This walk-through follows a computational attempt to improve an antibody against SAR1A, a small GTP-binding protein that helps form the vesicles leaving the endoplasmic reticulum. The structures and the verdicts on binding are all computed, not measured, and any of them could be mistaken.

SAR1A, the target: MKVDAVVYLVDSCDKERFAESKKELDALLSDEALTNVPFLILGNKIDISYAASEDKLRYSLGLTNFTTGKGKVNLADSNVRPLEVFMCSIVRKMGYGDGFKWLSQYIK

The binder is an antibody Fv, a heavy and a light variable domain. Residues are counted straight along each chain, not by an antibody numbering scheme.

Starting design, the first template: VH: EVQLVESGGGLVQPGGSLRLSCAASGYTFDDYYINWVRQAPGKGLEWVGRIGTKYDFIQYSGKFKGRFTISADTSKNTAYLQMNSLRAEDTAVYYCARSSIENPGVFEVWGQGTLVTVSS VL: DIQMTQSPSSLSASVGDRVTITCRSSQSILLLNTKRYLEWYQQKPGKAPKLLIYKISNLQSGVPSRFSGSGSGTDFTLTISSLQPEDFATYYCFQATPISSTFGQGTKVEIK

A model of the two together, with the target as the first chain:
Amino acid sequence: MKVDAVVYLVDSCDKERFAESKKELDALLSDEALTNVPFLILGNKIDISYAASEDKLRYSLGLTNFTTGKGKVNLADSNVRPLEVFMCSIVRKMGYGDGFKWLSQYIK
Amino acid sequence: EVQLVESGGGLVQPGGSLRLSCAASGYTFDDYYINWVRQAPGKGLEWVGRIGTKYDFIQYSGKFKGRFTISADTSKNTAYLQMNSLRAEDTAVYYCARSSIENPGVFEVWGQGTLVTVSS
Amino acid sequence: DIQMTQSPSSLSASVGDRVTITCRSSQSILLLNTKRYLEWYQQKPGKAPKLLIYKISNLQSGVPSRFSGSGSGTDFTLTISSLQPEDFATYYCFQATPISSTFGQGTKVEIK
């Protein structure tokens, strides 16, 4: 099976499940089939006032210093797999557009 | 002055338990990870795990799964390593080391270590 | 966990020699989205380790310029351009990843 990208969705309000979400994400990151596949992590439900911040989600997933940047990213220098966190609300149609725009720069 | 001081080491029988402490001072405890690293006599360094207290993050080496528990008390600026079901191969000097959240593998500050001996 | 394998396990050298130590990560480390967080540590008997190099090639403050780091992919190198008496020690590489962190097994540098 050939995969062009991983989109990993996390419920930002369900903080009790963040450790489980990390475990599942770690399994995907370790999968040999996904070695060169970009990862878009979406922290969903930002429309709810008590949703976790991006900083808390990054920290809880162990990603604080392992994301590759949200701007234009030059991959010429690295074997770095693109990976980033974007906060969104699917029901309010907010934030995921920027995430998919970021992702599209790594998919042909 | 940033300091880390380990304590709680000693002699313990196989199957026993011991809790190590890492007392930190001179910085804002929530802003950094505390890492546990051990070294058996004559052997190399072995990373045990880390804790970050800003959002209660804990990470373990797979080698120690289920037997070691890392915790912290932020009111005392202290991290702990609880070791259960101890075996002879757990005999080691145990260090704590601080790393920034930005650079989790950069251990700029180390304690002096505390010796744990597991022997009948 | 990811394995970090150092080579050689030990070496003997004289003051003034150029010394090269290598560190190789297992294939699985390339499966983790890693910015290249590879560090080198020096340890003398009875002492805690001391950071020499961070992020592959950056010298820690206070570390002499005879130490340098390089590498890419799975292969990383620590070089001491002209070995000094205080450099006889054991050297470790270390890599942090989102999943776990791992030391190499160490390389002992001894006086010839």

In the modelled complex, the two chains share the site. The heavy chain's second CDR loop covers a polar patch of SAR1A: heavy K54 forms a salt bridge with the target's D55 and lies against its Y59, heavy Y55 hydrogen-bonds to D55 and rests on K56 and Y59, and heavy F57 covers K22, Y59, S60 and G62. Heavy I101 and P104, from the third loop, reach the target's Y59, T64 and F66.

The light chain takes the greasier side. Light L32 and I99 meet the target's L29, while light P98 sits on L63 and F66 and its backbone hydrogen-bonds to K22. Light L31 touches S30 and T35, and light Y37 sits on N65 and F66. Each mutant below is built on the template, and replaces it only if it is predicted to bind better.

## Light L31→F

The light L31→F mutant is set against the template, and its predicted binding is indistinguishable. The template stays. Light L31 touches the target's S30 and T35, and its backbone hydrogen-bonds to R81. Phenylalanine keeps T35 and the backbone bond, and exchanges S30 for R81. One apolar side chain replaces another at a mostly polar spot, which may be why little changes.

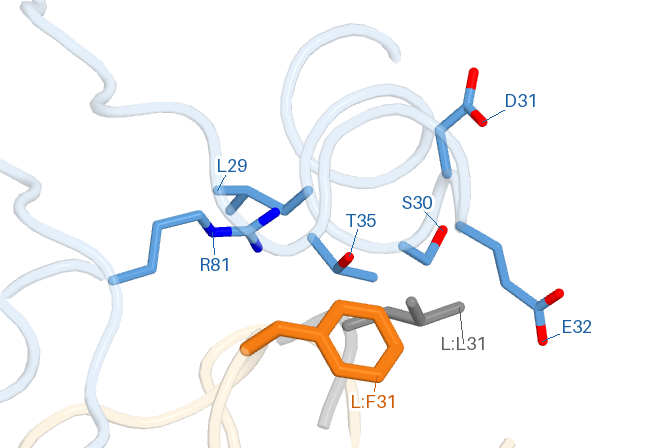
Light L31→F near S30, T35 and R81 of SAR1A, with the old side chain in gray, the new one in orange and the target's residues in blue. Dashes in these pictures mark polar contacts in a single prediction; the discussion ignores those that don't recur across predictions.

## Heavy Y33→M + light L30→Y

Modelling suggests that, with heavy Y33→M and light L30→Y together, the binder loses affinity for the target. The template stays. Both positions sit at the edge of the contact: heavy Y33 grazes the target's Y59, and light L30 grazes T35. The model gives no reliable placement for this mutant, so there are no new contacts to read. Methionine removes an aromatic ring beside Y59, which may contribute, but the two replacements cannot be separated.

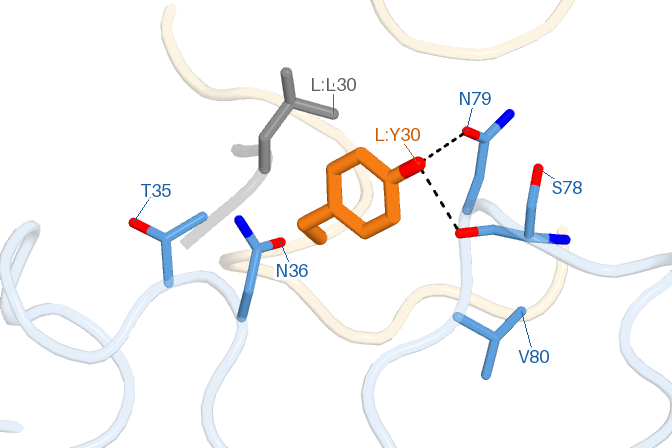
Light L30→Y near T35, N79 and V80 of SAR1A.

## Heavy K54→R + heavy Y55→L + heavy F57→L

Against the template, the triple mutant heavy K54→R, Y55→L and F57→L likely loses on binding, and by a wide margin. The template stays. These three residues are the core of the heavy chain's grip on the target's D55, Y59 and S60. Arginine keeps the positive charge that suits D55, but the two leucines remove both aromatic rings and the hydroxyl of Y55. That loss is a plausible cause, though the mutant has no dependable pose to confirm it.

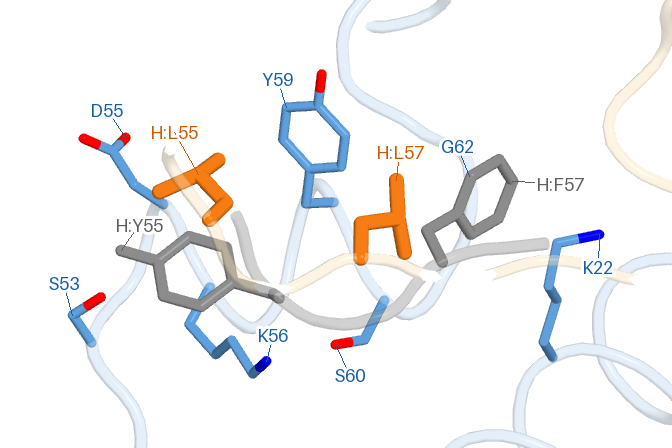
Heavy Y55→L and heavy F57→L near K22, D55, Y59 and S60 of SAR1A.

## Heavy I101→T + light T97→V + light P98→W

The mutant carrying heavy I101→T, light T97→V and light P98→W is set against the template, and its predicted binding is far inferior. The template stays. Heavy I101 rests on the target's Y59 and T64, light T97 only brushes F66, and light P98 covers L63 and F66. Threonine is more polar than isoleucine, and tryptophan is much bulkier than proline, so either could disturb a close fit. The model does not settle on a pose, and the blame cannot be divided.

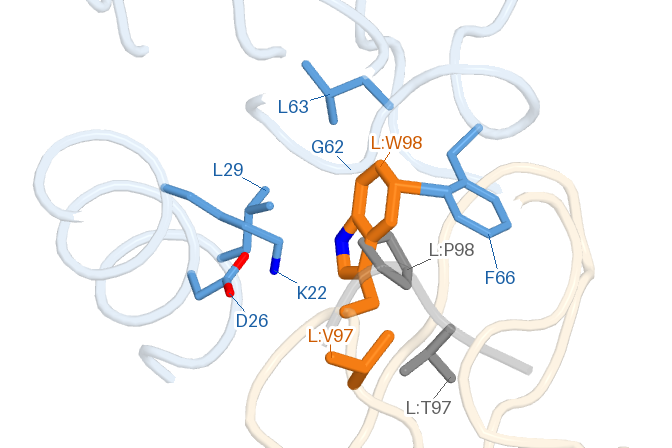
Light P98→W and light T97→V near K22, L63 and F66 of SAR1A.

## Heavy Y55→F + heavy F57→Y

Modelling suggests that, upon heavy Y55→F and F57→Y, the binder loses affinity for the target. The template stays. The pair moves a hydroxyl from position 55 to position 57 and leaves both rings in place. In the template, heavy Y55 uses its side chain to hydrogen-bond to the target's D55, and phenylalanine cannot do that. This may be the cost, but no trustworthy pose shows what the new tyrosine does.

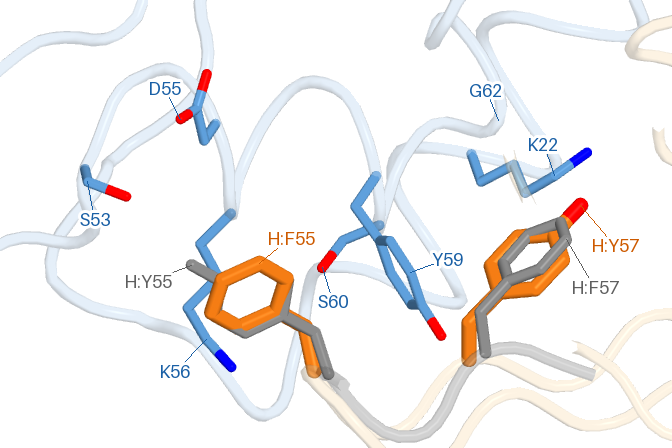
Heavy Y55→F and heavy F57→Y near K22, D55, Y59 and S60 of SAR1A.

## Heavy K54→W + heavy F57→Y + light N33→D

Against the template, heavy K54→W, heavy F57→Y and light N33→D together likely lose on binding, heavily. The template stays. Heavy K54 pairs its positive charge with the target's D55, and tryptophan has no charge to offer. Light N33 lies close to F66, V80 and R81. An aspartate there could attract R81, so its effect is hard to guess. Losing the lysine's charge is one plausible reason, but the pose is uncertain and three replacements are mixed.

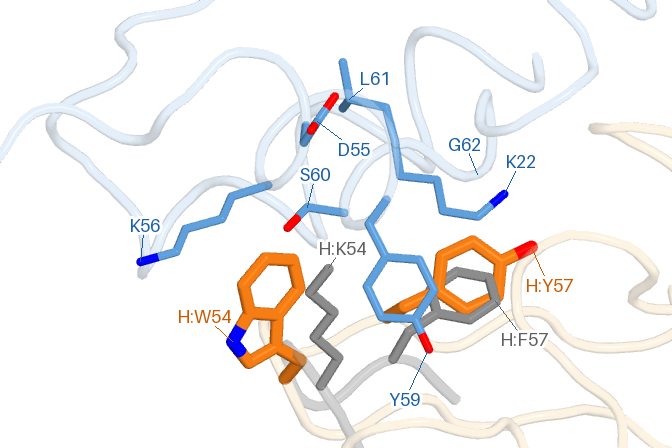
Heavy F57→Y and heavy K54→W near K22, D55, Y59 and S60 of SAR1A.

## Light P98→E

The light P98→E mutant is set against the template, and its predicted binding is far inferior. The template stays. Here a single replacement carries the whole effect. Light P98 lies on the target's apolar L63 and F66, and glutamate puts a negative charge there. The nearby K22 might welcome that charge, but burying it against greasy side chains probably costs more. The mutant's own contacts cannot be placed with confidence.

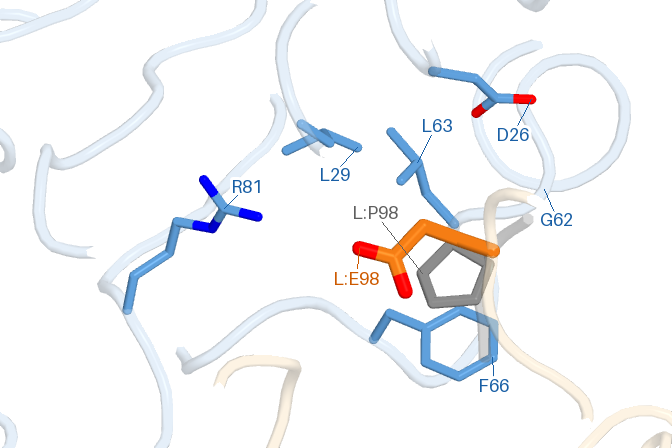
Light P98→E near L29, L63 and F66 of SAR1A.

## Light L32→I

Modelling suggests that, upon light L32→I, the binder retains its affinity for the target. The template stays. Light L32 rests on the target's L29. Isoleucine gives up that contact and only skims R81. Elsewhere, heavy E102 comes to lie on N65 and light I99 reaches S30. These small gains may offset the loss, as the two side chains are equally greasy and similar in size.

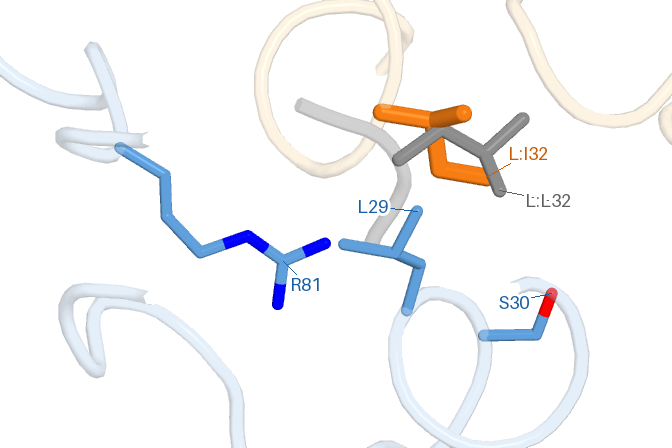
Light L32→I near L29, S30 and R81 of SAR1A.

## Light L32→F

Against the template, light L32→F likely wins on binding. It becomes the new template. Phenylalanine still rests on the target's L29, now with a larger, aromatic surface, which is the likeliest source of the gain. The contacts do not make the case alone. Light L31 reaches R81, light I99 reaches S30 and the backbone of heavy I101 bonds to N65, but the salt bridge between heavy K54 and D55 disappears, along with the contact of heavy P104 with F66.

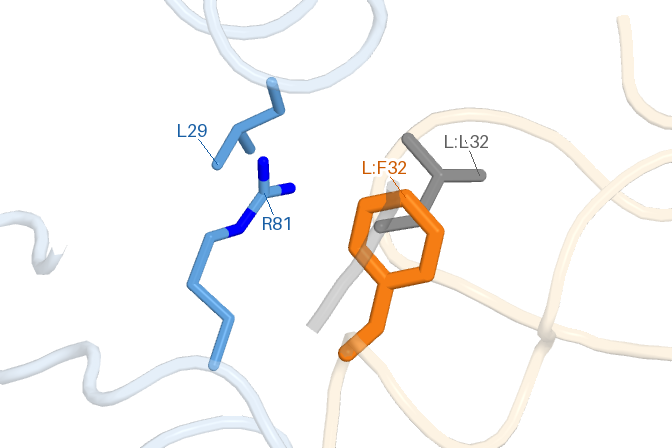
Light L32→F near L29 and R81 of SAR1A, with the old binder laid onto the new pose.

## Heavy Y55→V

The heavy Y55→V mutant is set against the template, and its predicted binding is far inferior. The template stays. Heavy Y55 hydrogen-bonds to the target's D55, spreads over D55, K56 and Y59, and bonds to S60 through its backbone. Valine is small and has neither ring nor hydroxyl, so it probably leaves much of this polar patch uncovered. The pose is unreliable, but the replacement stands alone, so the predicted loss belongs to position 55.

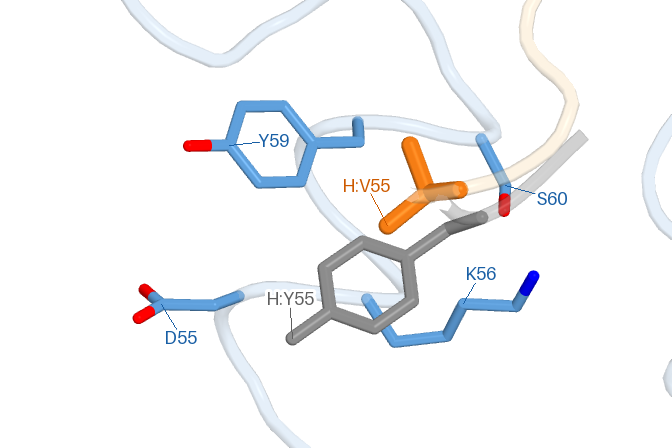
Heavy Y55→V near D55, K56, Y59 and S60 of SAR1A.

## Heavy T53→D + heavy E102→P + light L31→N

Modelling suggests that, with heavy T53→D, heavy E102→P and light L31→N, the binder loses a great deal of affinity for the target. The template stays. Heavy T53 bonds to the target's Y59 through its backbone, heavy E102 skims N65, and light L31 touches T35 and R81. The aspartate brings a negative charge towards a region that already holds the target's D55, which may repel it. With no clear pose and three replacements, this remains a guess.

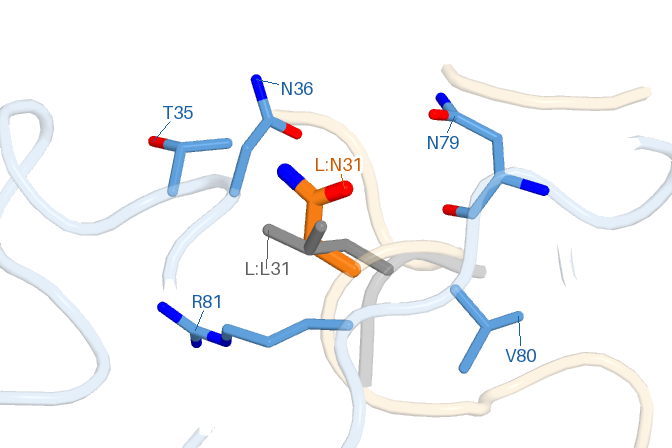
Light L31→N near T35, V80 and R81 of SAR1A.

## Heavy Y55→I + light P98→V

Against the template, heavy Y55→I with light P98→V likely loses on binding, by a wide margin. The template stays. Isoleucine, like valine before it, lacks the ring and hydroxyl that heavy Y55 offers the target's D55, K56 and Y59, and this is the likelier problem. Valine at light 98 remains apolar beside L63 and F66, but its share cannot be judged, since the mutant's pose is unclear.

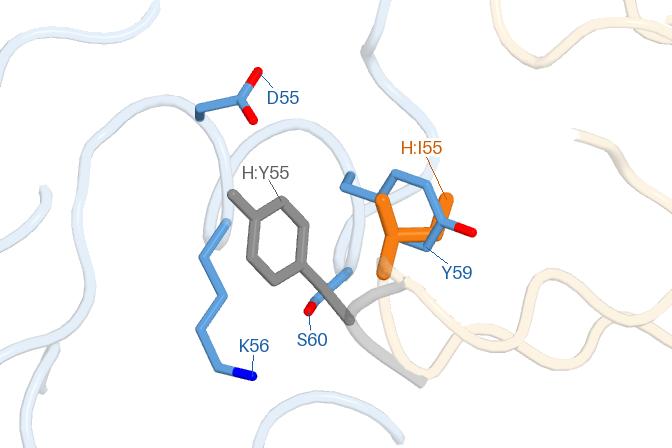
Heavy Y55→I near D55, K56, Y59 and S60 of SAR1A, with the mutant laid onto the earlier design's pose.

## Light A96→L + light P98→I

The light A96→L + P98→I mutant is set against the template, and its predicted binding is superior. It becomes the new template. Light A96 only grazed the target's F66, while leucine rests firmly on it. Isoleucine at 98 keeps L63, F66 and the backbone bond to K22, and adds L29. More apolar surface against apolar residues is the probable reason, though the two replacements are not separated.

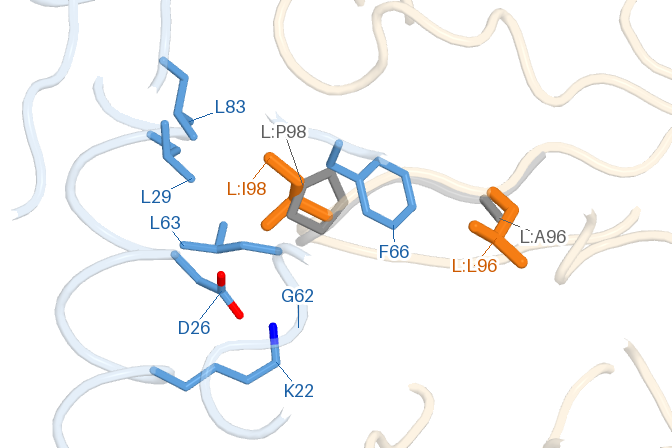
Light P98→I and light A96→L near L29, L63 and F66 of SAR1A.

## Heavy F57→Y + light L31→Q + light T34→Q

Modelling suggests that, upon heavy F57→Y, light L31→Q and light T34→Q, the binder gains affinity for the target. It becomes the new template. Heavy Y57 holds the target's K22, Y59 and G62 as phenylalanine did, and adds S60. Light Q31 leaves T35 and R81 for F66, and light Q34 trades T68 for L75 while keeping V80. Light F32 also gains T67 and a backbone bond to T68. The added polar groups may suit this mixed surface, but no single replacement can claim the gain.

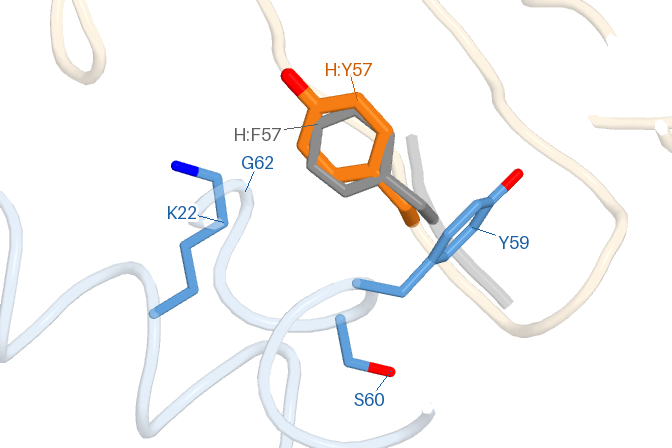
Heavy F57→Y near K22, Y59, S60 and G62 of SAR1A.

## Light T97→S + light I98→P

Against the template, light T97→S with light I98→P likely loses on binding. The template stays. Proline still touches the target's F66 but lets go of L63, probably because it offers less apolar surface than isoleucine. Serine at 97 merely grazes F66. Contacts also fade in the heavy chain, where Y57 loses S60, Q59 loses K22 and P104 loses F66.

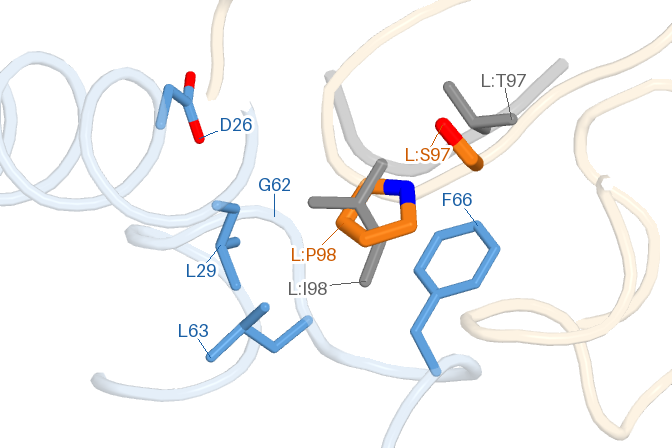
Light I98→P and light T97→S near L29, L63 and F66 of SAR1A.

## Heavy Y55→F + heavy Y57→F + light I98→P

The mutant with heavy Y55→F, heavy Y57→F and light I98→P is set against the template, and its predicted binding is far inferior. The template stays. Both phenylalanines keep the target residues that the tyrosines touched, and the backbone of F55 even bonds to K56 and S60. Light P98 again loses L63, and light Q31 loses F66. Two missing hydroxyls on a polar patch may matter, but the contacts do not explain so large a drop.

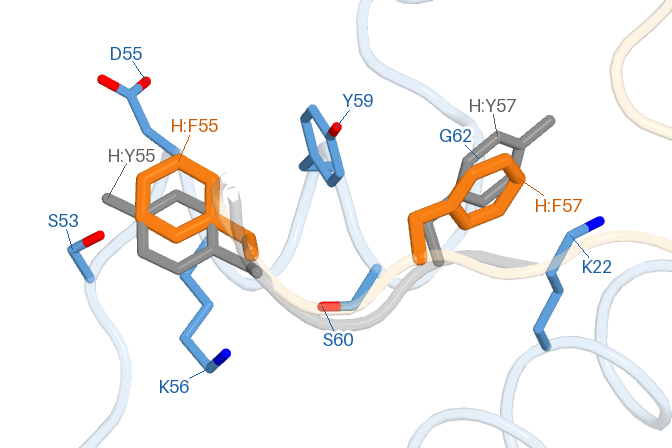
Heavy Y57→F and heavy Y55→F near K22, D55, Y59 and S60 of SAR1A.

## Heavy Y55→F + light I98→P + light I99→V

Modelling suggests that, upon heavy Y55→F, light I98→P and light I99→V, the binder loses affinity for the target. The template stays. Heavy F55 covers the same residues as tyrosine. The light chain thins out: P98 loses the target's L63, and the smaller V99 keeps D26 and L29 but loses S30. Light Q31 and heavy P104 also leave F66. Reduced apolar cover is the likely theme, with the shares unknown.

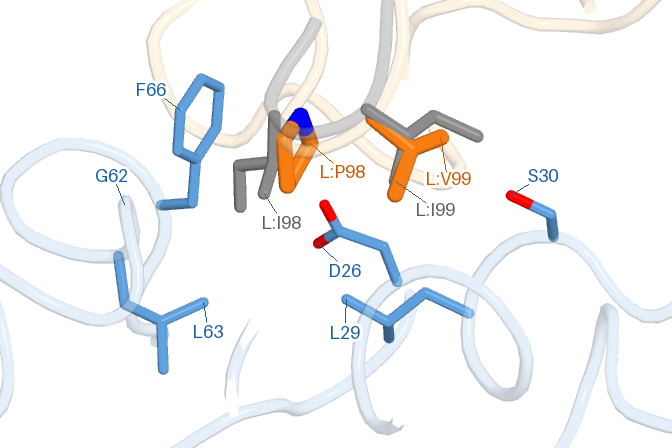
Light I98→P and light I99→V near D26, L29, L63 and F66 of SAR1A.

## Heavy Y57→H + heavy I58→Q + light F32→L

Against the template, heavy Y57→H, heavy I58→Q and light F32→L together likely lose on binding, and heavily. The template stays. Histidine hydrogen-bonds to the backbone of the target's Y59 but no longer covers K22, S60 or G62. Light L32 keeps R81 and gives up L29, T67, L83 and the backbone bond to T68. Two smaller side chains covering less of the target are a reasonable explanation. Position 58 only skims K22 before and after.

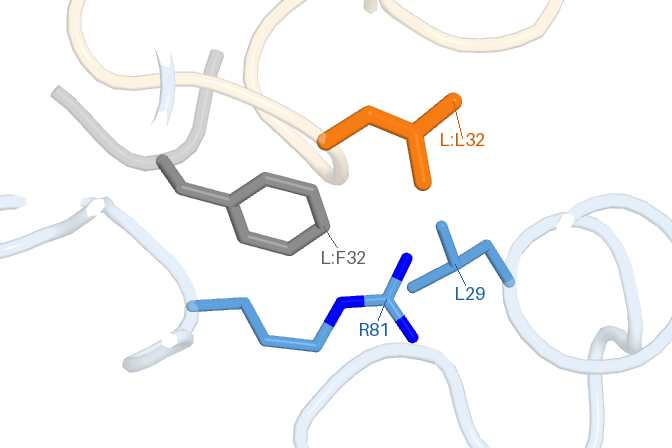
Light F32→L near L29 and R81 of SAR1A, with the old binder laid onto the new pose.

## The best design

The template that stands at the end is the mutant that brought in heavy F57→Y, light L31→Q and light T34→Q, on top of light L32→F, A96→L and P98→I. It is predicted to bind far better than the starting design, and its modelled interface is confident.

Best design: VH: EVQLVESGGGLVQPGGSLRLSCAASGYTFDDYYINWVRQAPGKGLEWVGRIGTKYDYIQYSGKFKGRFTISADTSKNTAYLQMNSLRAEDTAVYYCARSSIENPGVFEVWGQGTLVTVSS VL: DIQMTQSPSSLSASVGDRVTITCRSSQSILQFNQKRYLEWYQQKPGKAPKLLIYKISNLQSGVPSRFSGSGSGTDFTLTISSLQPEDFATYYCFQLTIISSTFGQGTKVEIK

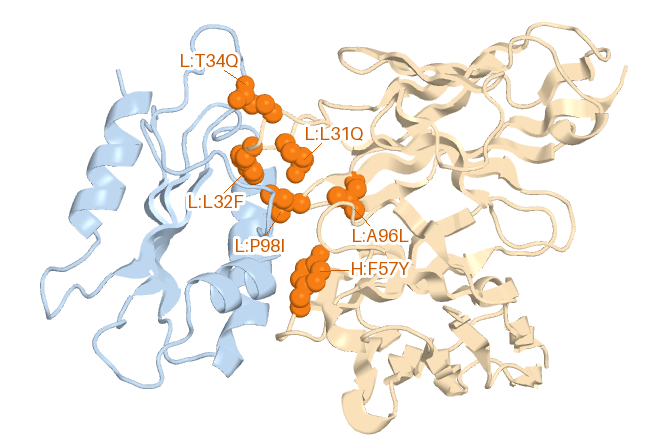
The whole complex, with SAR1A in pale blue, the binder in pale orange and the side chains that differ from the starting design as orange spheres.

## What this target wants from a binder

The predictions favor an aromatic, partly polar heavy chain over the target's D55, K56, Y59 and S60. Heavy 55 is best left as tyrosine: valine alone is predicted to cost a great deal, and phenylalanine appears only in losing combinations, so its own effect is unknown. Heavy 57 favors a large ring. Tyrosine sits in the best design but also in two losing mutants, so it helps only in the right company, if at all. Lysine at heavy 54 is the safe choice, although its salt bridge with D55 is absent from the best design.

The light chain should bring apolar bulk to L29, L63 and F66. Phenylalanine at light 32 has the clearest support, having won alone where isoleucine only tied. At light 98, isoleucine is favored, with leucine at 96 beside it, and a negative charge at 98 is the clearest thing to avoid. Greasiness alone is not enough there, since tryptophan and valine appear only in losing combinations. Light 31 tolerates phenylalanine, and glutamine at 31 and 34 belongs to a winning set, though neither was tested alone.